# Antibody variants against a strand and helix of S-adenosylmethionine decarboxylase

The antibody Fv covered an exposed strand, a neighbouring helix and nearby loops on bacterial S-adenosylmethionine decarboxylase, an enzyme of polyamine synthesis. All structures and binding outcomes here were computed, not measured.

Target sequence: MPYKRIVIDGVRHYGKHVILTASGCNAALLEKVKIADFCRDMVKRIDMVAFGEPFVERFGDGDEVGISAVQLIQTSAITIHTNDEARDMYLDVFSCKDFEADAVVQAVKDWFAPAGIESQTLLRK

Starting design: VH: EVQLVESGGGLVQPGGSLRLSCAASGFQFRSYYMNWVRQAPGKGLEWVGEIRSKSKSYTTHYAESVKGRFTISRDDSKNSLYLQMNSLKTEDTAVYYCARQFRLKVNDDPPLYDIDPWGQGTTVTVSS VL: DIVMTQTPLSLSVTPGQPASISCKSSQSLLLSDGKSYVNWVLQKPGQSPQRLIYEVSYRASGVPDRFSGSGSGTDFTLKISRVEAEDVGVYYCMQGIGPITFGQGTKLEIK

Computed backbone of the complex, before any changes:
């Protein structure tokens, strides 16, 4: 299983998945350009290589209006969904190369200054 | 710029009441939990209590030393935090600070809280 | 409630010399991510408290790099590599698991 490169306590895993919800984010969350730049910065903070530019678009209507983004990284992805009214961000960082969950948390704090963060790290066998 | 400005401090007799206010600006007040922290003359910092956001039903928690006498409230439409202090005692003499709270939850661990920034404080003196 | 115990409670330092302040918690502050979350707060004379260090070792905005924090579990340390006159004040450690609690404070004076 050489493609399963993450070894924790002698067990090989395919990937690490950080699932993060940030609440009460600042106004940068409302701007596509800020979301795109955040994706580029996140790739660097987790020591990855981007595959192409971030894809960032507005979706929804009414109280569901927000931004969705996908940043491919070699061999993984970062996805973001936001809500404008709530200032909530739903972030997934999934990579087959190990990375620090704290780097994800700190990036979110630096860019969006949320009132709260909930973070969960899962290992994928 | 994030700012917190307390007001309403003053001189009051034991057994009296006083209401403190904290005006917030520069951030989305309605999303944050808020705290009161106090400092008696020449003493250290003492947490007084918290109030949570609307999504947590504005739940409050208090230090044992003030429970039953103090009530924390907020008005999100006015970006304002309040502390109602009743049955005041001489040991309640302090500078009272409002402070903004950040929440972090990691995995299934208990949530943890941080505070930043602090207001300038307002002085309450409880004396005959 | 988690008790935070600071030592020393008072510290007199010659300018340019290092200073070290210890903070011990009554129970482990280690979380499942392998990290601990302790803050240091500075109250300069006549001022309100301000955050100095957060999450054990991150410096708040505008804090000089002569300030550093370290520790894990129950034992935490704030260090000032070269004390300056502007560093006078009272330093508090703080934890936020459950009700927020503070250490007793360490008064730093210039000798």

Binder residues carry HC or LC for the heavy or light chain, and unprefixed residues belong to the target. Numbering runs sequentially along each chain and follows no antibody scheme.

CDR-H3 lay along the target strand, with HC Arg103, HC Lys105 and HC Asn107 pairing backbone to backbone with Ala115, Ile117 and Ser119. The light chain met the helix at Asp102, Gln106 and Lys109. Each mutant was compared with its parent, the best design at that point.

## HC Lys105 to Ile and HC Asn107 to Phe

With both changes made, binding was predicted to be far poorer. The original residues had hydrogen-bonded to the backbone of Ile117, Ser119 and Thr121, whereas the mutant could not be placed reliably. Neither change could be blamed alone.

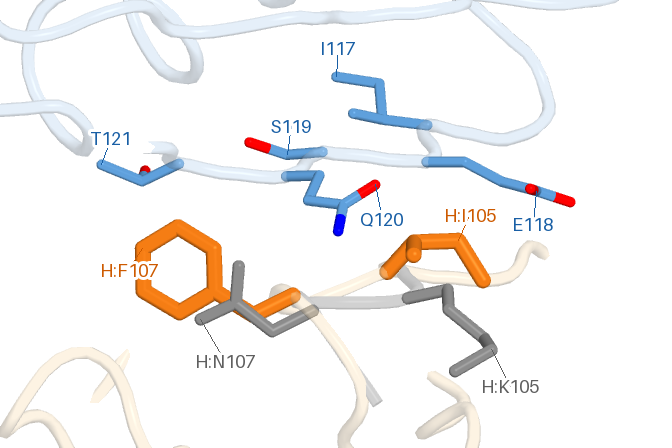
HC Lys105 to Ile and HC Asn107 to Phe, overlaid on the parent's pose beside Ile117 to Thr121, with old side chains gray, new ones orange and target residues blue. Dashes in these pictures mark polar contacts in a single prediction; the text counts only contacts that most of the models share.

## HC Arg103 to Asn

Swapped into the parent, Asn severely impaired predicted binding. HC Arg103 had paired with Ala115 and Ile117 and formed a salt bridge to Glu118, but the mutant gave no dependable complex. Asn lacks the charge and is a poor strand former, and either may have mattered.

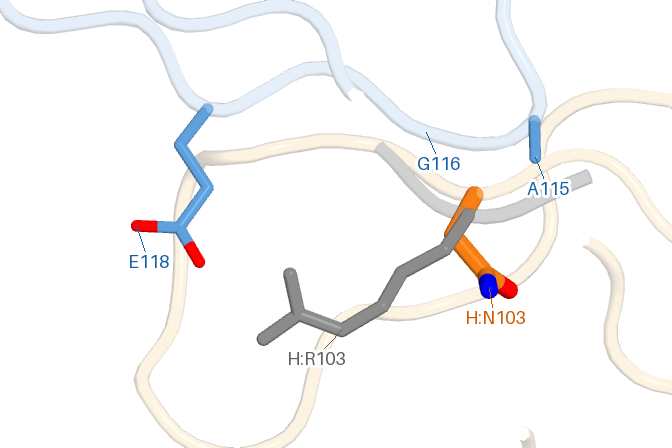
HC Arg103 to Asn, overlaid on the parent's pose near Ala115, Gly116 and Glu118.

## HC Phe102 to Asn

When Asn replaced HC Phe102, modelled binding declined sharply. The ring had rested against Lys109 and the stretch from Pro114 to Ile117, and without it the binder's position was uncertain. A small polar amide probably could not cover this largely nonpolar patch between helix and strand.

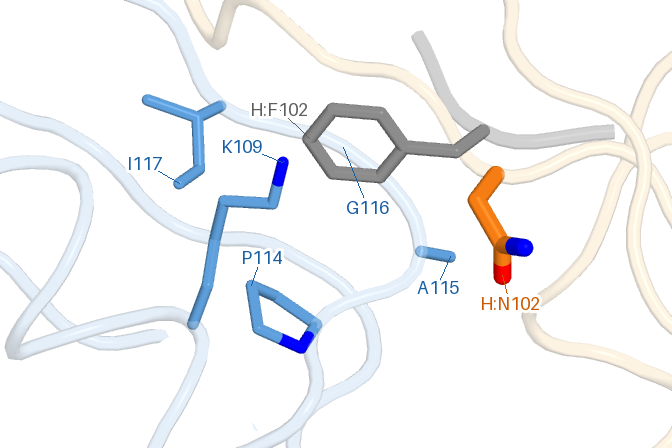
HC Phe102 to Asn, overlaid on the parent's pose near Lys109 and Pro114 to Ile117.

## HC Arg103 to Trp

With Trp swapped in, the antibody ended up a much stronger predicted binder, and this mutant became the parent. The backbone bonds to Ala115 and Ile117 survived, while the salt bridge gave way to packing across Gly116, Ile117 and Glu118. Glycine leaves a strand's face open, so a broad indole plausibly gained more by covering it than an exposed charge pair had supplied.

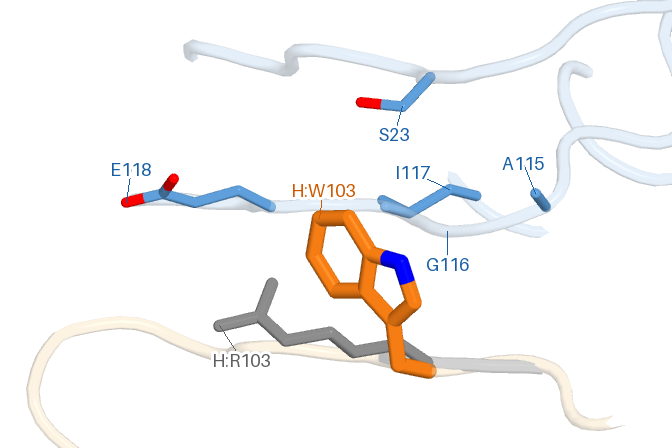
HC Arg103 to Trp, with Ser23 and Ala115 to Glu118.

## HC Lys105 to Arg

Computed affinity following this change turned out lower. Both residues paired with Ile117 and Ser119 and lay against Glu118, so the contacts did not explain the loss. Keeping the positive charge was evidently not enough.

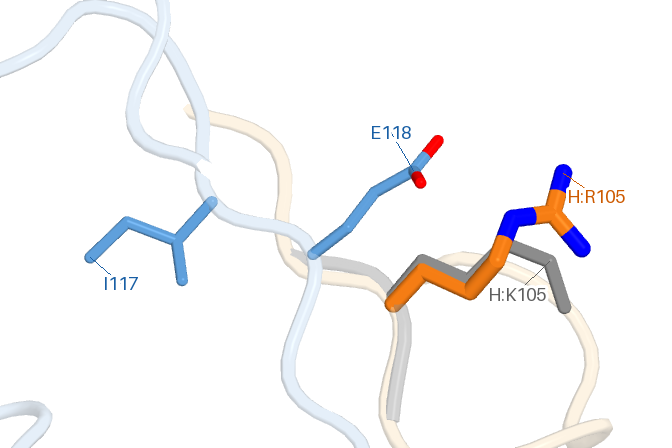
HC Lys105 to Arg, with Ile117 and Glu118.

## HC Asn107 to His

The model estimated that His diminished binding. It kept the hydrogen bonds to the backbone of Ser119 and Thr121 and added contact with Gln120. The extra contact brought no net benefit, and the cause of the decline was unclear.

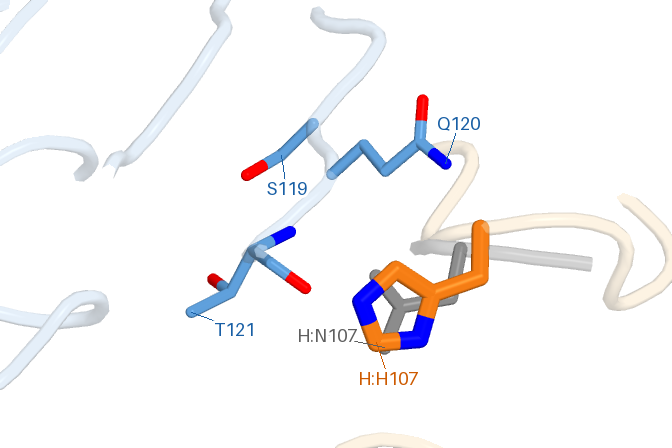
HC Asn107 to His, with Ser119, Gln120 and Thr121.

## LC Lys35 to Arg

With this change made, binding was expected to be comparable, and the parent was kept. LC Lys35 touched Asp102, though in this parent it lacked the salt bridge seen at the start. Arg made both the contact and the bridge, which perhaps added little because water competes for exposed charges.

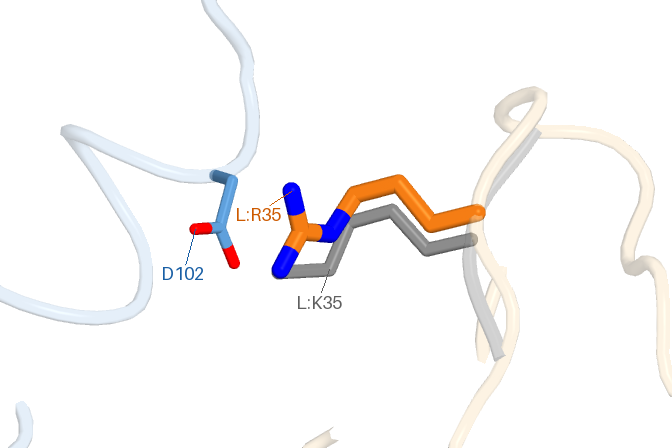
LC Lys35 to Arg, with Asp102.

## HC Tyr32 to Phe and HC Val106 to Ile

Swapped in together, these changes boosted predicted binding, and both were carried forward. In CDR-H1, HC Phe32 gave up the tyrosine's hydrogen bond to the Ala113 backbone but stayed against Pro114 and Ala115. HC Ile106, like the valine before it, only grazed Ser119. Elsewhere, HC Gln28 regained its starting contact with Arg87. The contacts offered no clear cause for the gain, and neither change was tested alone.

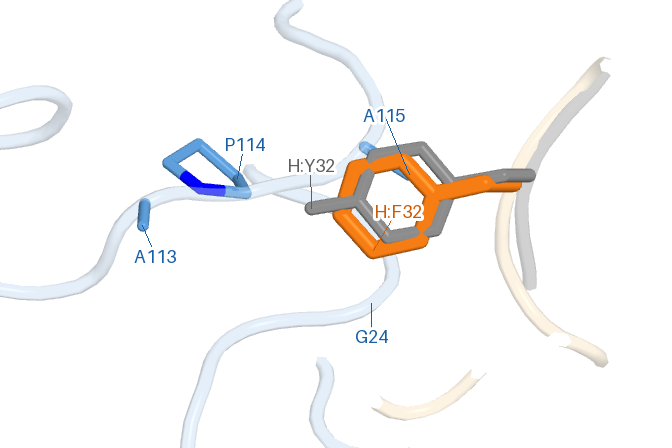
HC Tyr32 to Phe, with Gly24, Ala113, Pro114 and Ala115.

## HC Trp103 to Pro

When Pro was introduced into the new parent, predicted binding fell steeply. HC Trp103 had both covered the strand and paired with it, whereas the mutant had no trustworthy placement. Proline lacks a backbone NH and restricts the chain's shape, so it probably disrupted the pairing as well as removing the indole.

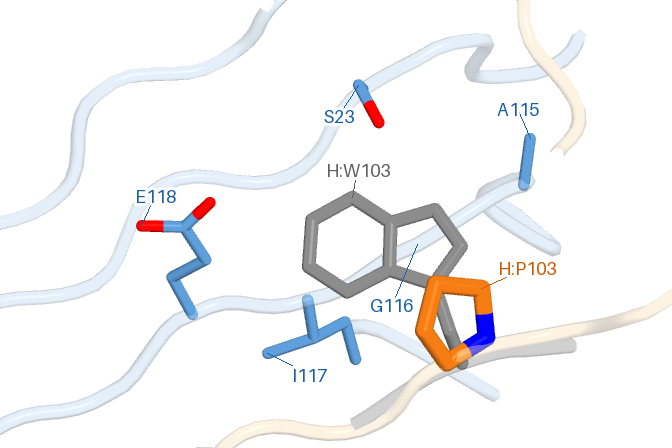
HC Trp103 to Pro, with Ser23 and Ala115 to Glu118.

## HC Trp103 to Gly and HC Lys105 to Ile

This pair left the antibody a far weaker binder in the model. The parent's contacts from Ala115 to Ser119 gave way to an uncertain arrangement. Glycine removed the ring and may have loosened the loop, but its effect could not be separated from that of HC Ile105.

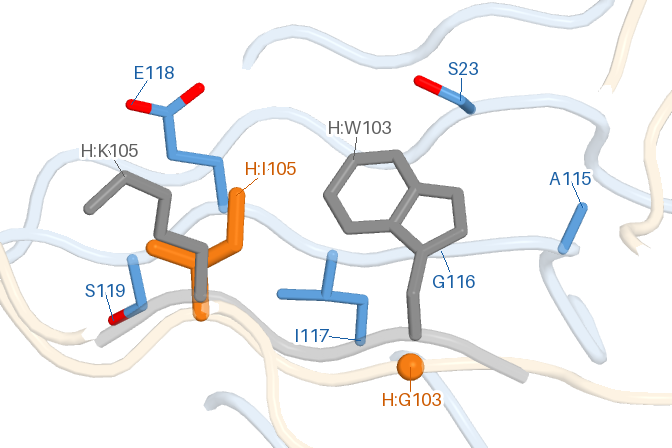
HC Trp103 to Gly and HC Lys105 to Ile, overlaid on the parent's pose near Ser23 and Ala115 to Ser119.

## HC Phe102 to Ile and HC Asn107 to Ser

Predicted affinity after these changes turned out much lower. The old residues had held opposite ends of the paired stretch, and neither replacement kept a consistent contact. The binder shifted, LC Tyr58 lost its hydrogen bond to Asp102, and LC Glu55 no longer sat near that like charge. Any relief of repulsion was apparently too small to compensate.

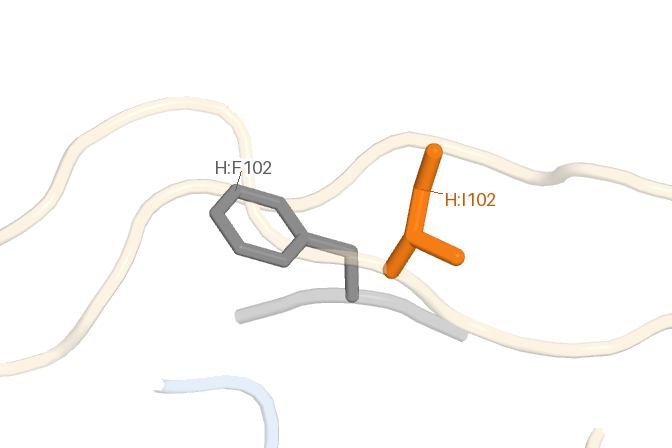
HC Phe102 to Ile, with the parent overlaid on the mutant's pose and no target residue close enough to draw.

## HC Arg30 to Lys

The model estimated that Lys left binding about the same, so the parent stayed. By this stage HC Arg30 only brushed Glu85, and Lys made no lasting contact, suggesting that this peripheral position contributed little.

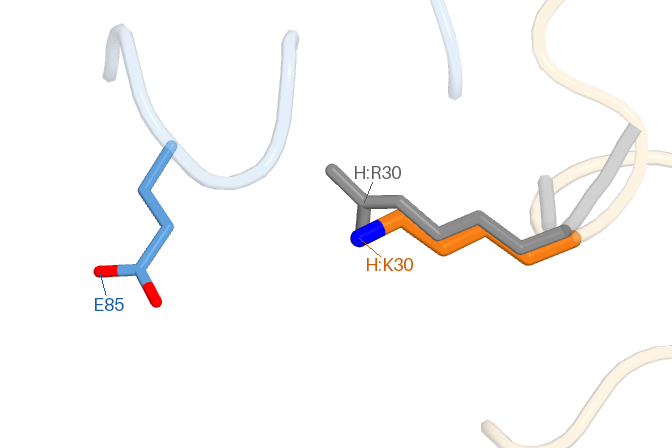
HC Arg30 to Lys, with Glu85.

## HC Lys105 to Asn

With Asn at this position, binding was predicted to be much poorer. HC Lys105 had paired with Ile117 and Ser119 while lying along Glu118, but the mutant could not be positioned with confidence. Lost reach, charge or strand preference might explain why Asn cost more than Arg had.

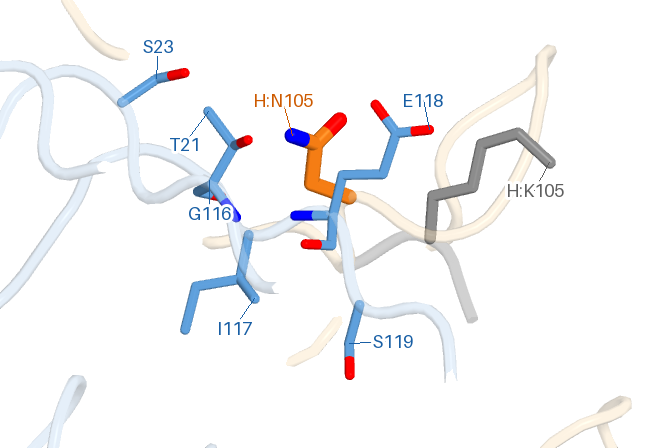
HC Lys105 to Asn, overlaid on the parent's pose near Thr21, Ser23 and Gly116 to Ser119.

## HC Asn107 to Pro

Placed in the parent, Pro greatly impaired computed binding. The hydrogen bonds to Ser119 and Thr121 disappeared, leaving this residue only a contact with Gln120. Proline cannot donate a hydrogen bond, which probably undid this end of the pairing.

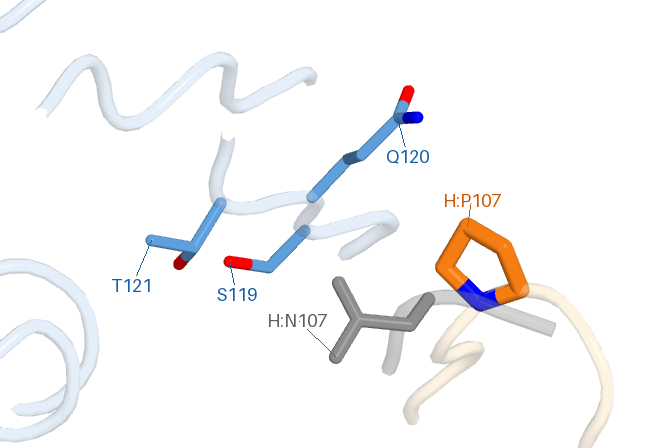
HC Asn107 to Pro, with Ser119, Gln120 and Thr121.

## HC Trp103 to Leu and HC Asn107 to Phe

When both were introduced, predicted binding declined heavily. The parent's residues had bonded to the strand at Ala115, Ile117, Ser119 and Thr121, and no reliable complex emerged without them. Leu offers less flat surface than Trp, and Phe lacks Asn's polar amide, but their shares of the loss were unknown.

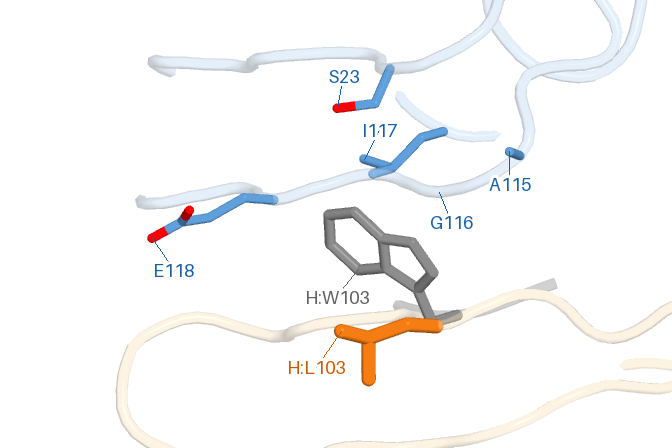
HC Trp103 to Leu, overlaid on the parent's pose near Ser23 and Ala115 to Glu118.

## HC Phe32 to Trp and HC Trp103 to Thr

With these two swapped in, the antibody ended up a weaker predicted binder. HC Trp32 still rested on Pro114 and Ala115. HC Thr103 kept the backbone bonds to Ala115 and Ile117, consistent with threonine's preference for strands, but lost the packing over Gly116 to Glu118. That loss was a plausible cause, although the larger ring at HC position 32 may also have contributed.

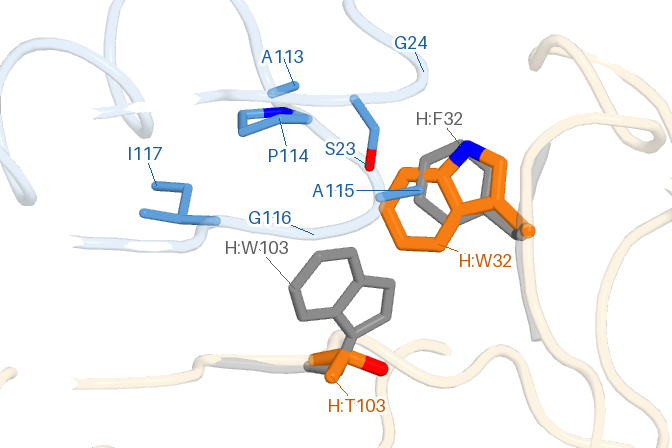
HC Phe32 to Trp and HC Trp103 to Thr, with Ser23, Gly24 and Ala113 to Ile117.

## The final design: HC Tyr32 to Phe, HC Arg103 to Trp and HC Val106 to Ile

The best design carried these three changes and the original light chain. It ranked far above the start in predicted binding, and its interface was modelled with confidence.

Final design: VH: EVQLVESGGGLVQPGGSLRLSCAASGFQFRSFYMNWVRQAPGKGLEWVGEIRSKSKSYTTHYAESVKGRFTISRDDSKNSLYLQMNSLKTEDTAVYYCARQFWLKINDDPPLYDIDPWGQGTTVTVSS VL: DIVMTQTPLSLSVTPGQPASISCKSSQSLLLSDGKSYVNWVLQKPGQSPQRLIYEVSYRASGVPDRFSGSGSGTDFTLKISRVEAEDVGVYYCMQGIGPITFGQGTKLEIK

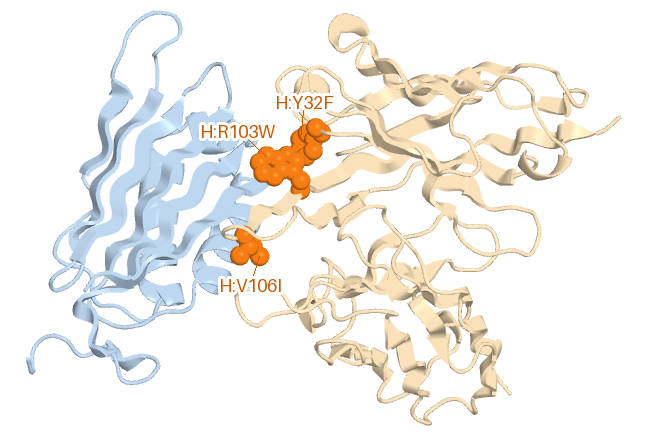
The final complex, with the target pale blue, the binder pale orange and the changed side chains HC Phe32, HC Trp103 and HC Ile106 as orange spheres.

## What this target wants from a binder

The predictions favored a CDR-H3 that paired with the backbone of Ala115, Ile117 and Ser119 through HC positions 103, 105 and 107. The preferred side chains were aromatic HC Phe102 between helix and strand, broad HC Trp103 over Gly116, long HC Lys105 beside Glu118, and compact, polar HC Asn107 near Thr121.

HC Phe32, against Pro114 and Ala115, and HC Ile106 were supported only as a pair. HC Leu104 against Ile117, and LC Glu55 and LC Tyr58 on the helix, made contacts but were never varied. HC position 30 and LC position 35 accepted either Lys or Arg.

The predictions argued against proline at HC positions 103 and 107, Asn at HC positions 102, 103 and 105, and even the mild changes HC Lys105 to Arg and HC Asn107 to His. They favored keeping the backbone pairing intact and covering the strand's open face with aromatic rings, while an added salt bridge to the helix brought no evident gain.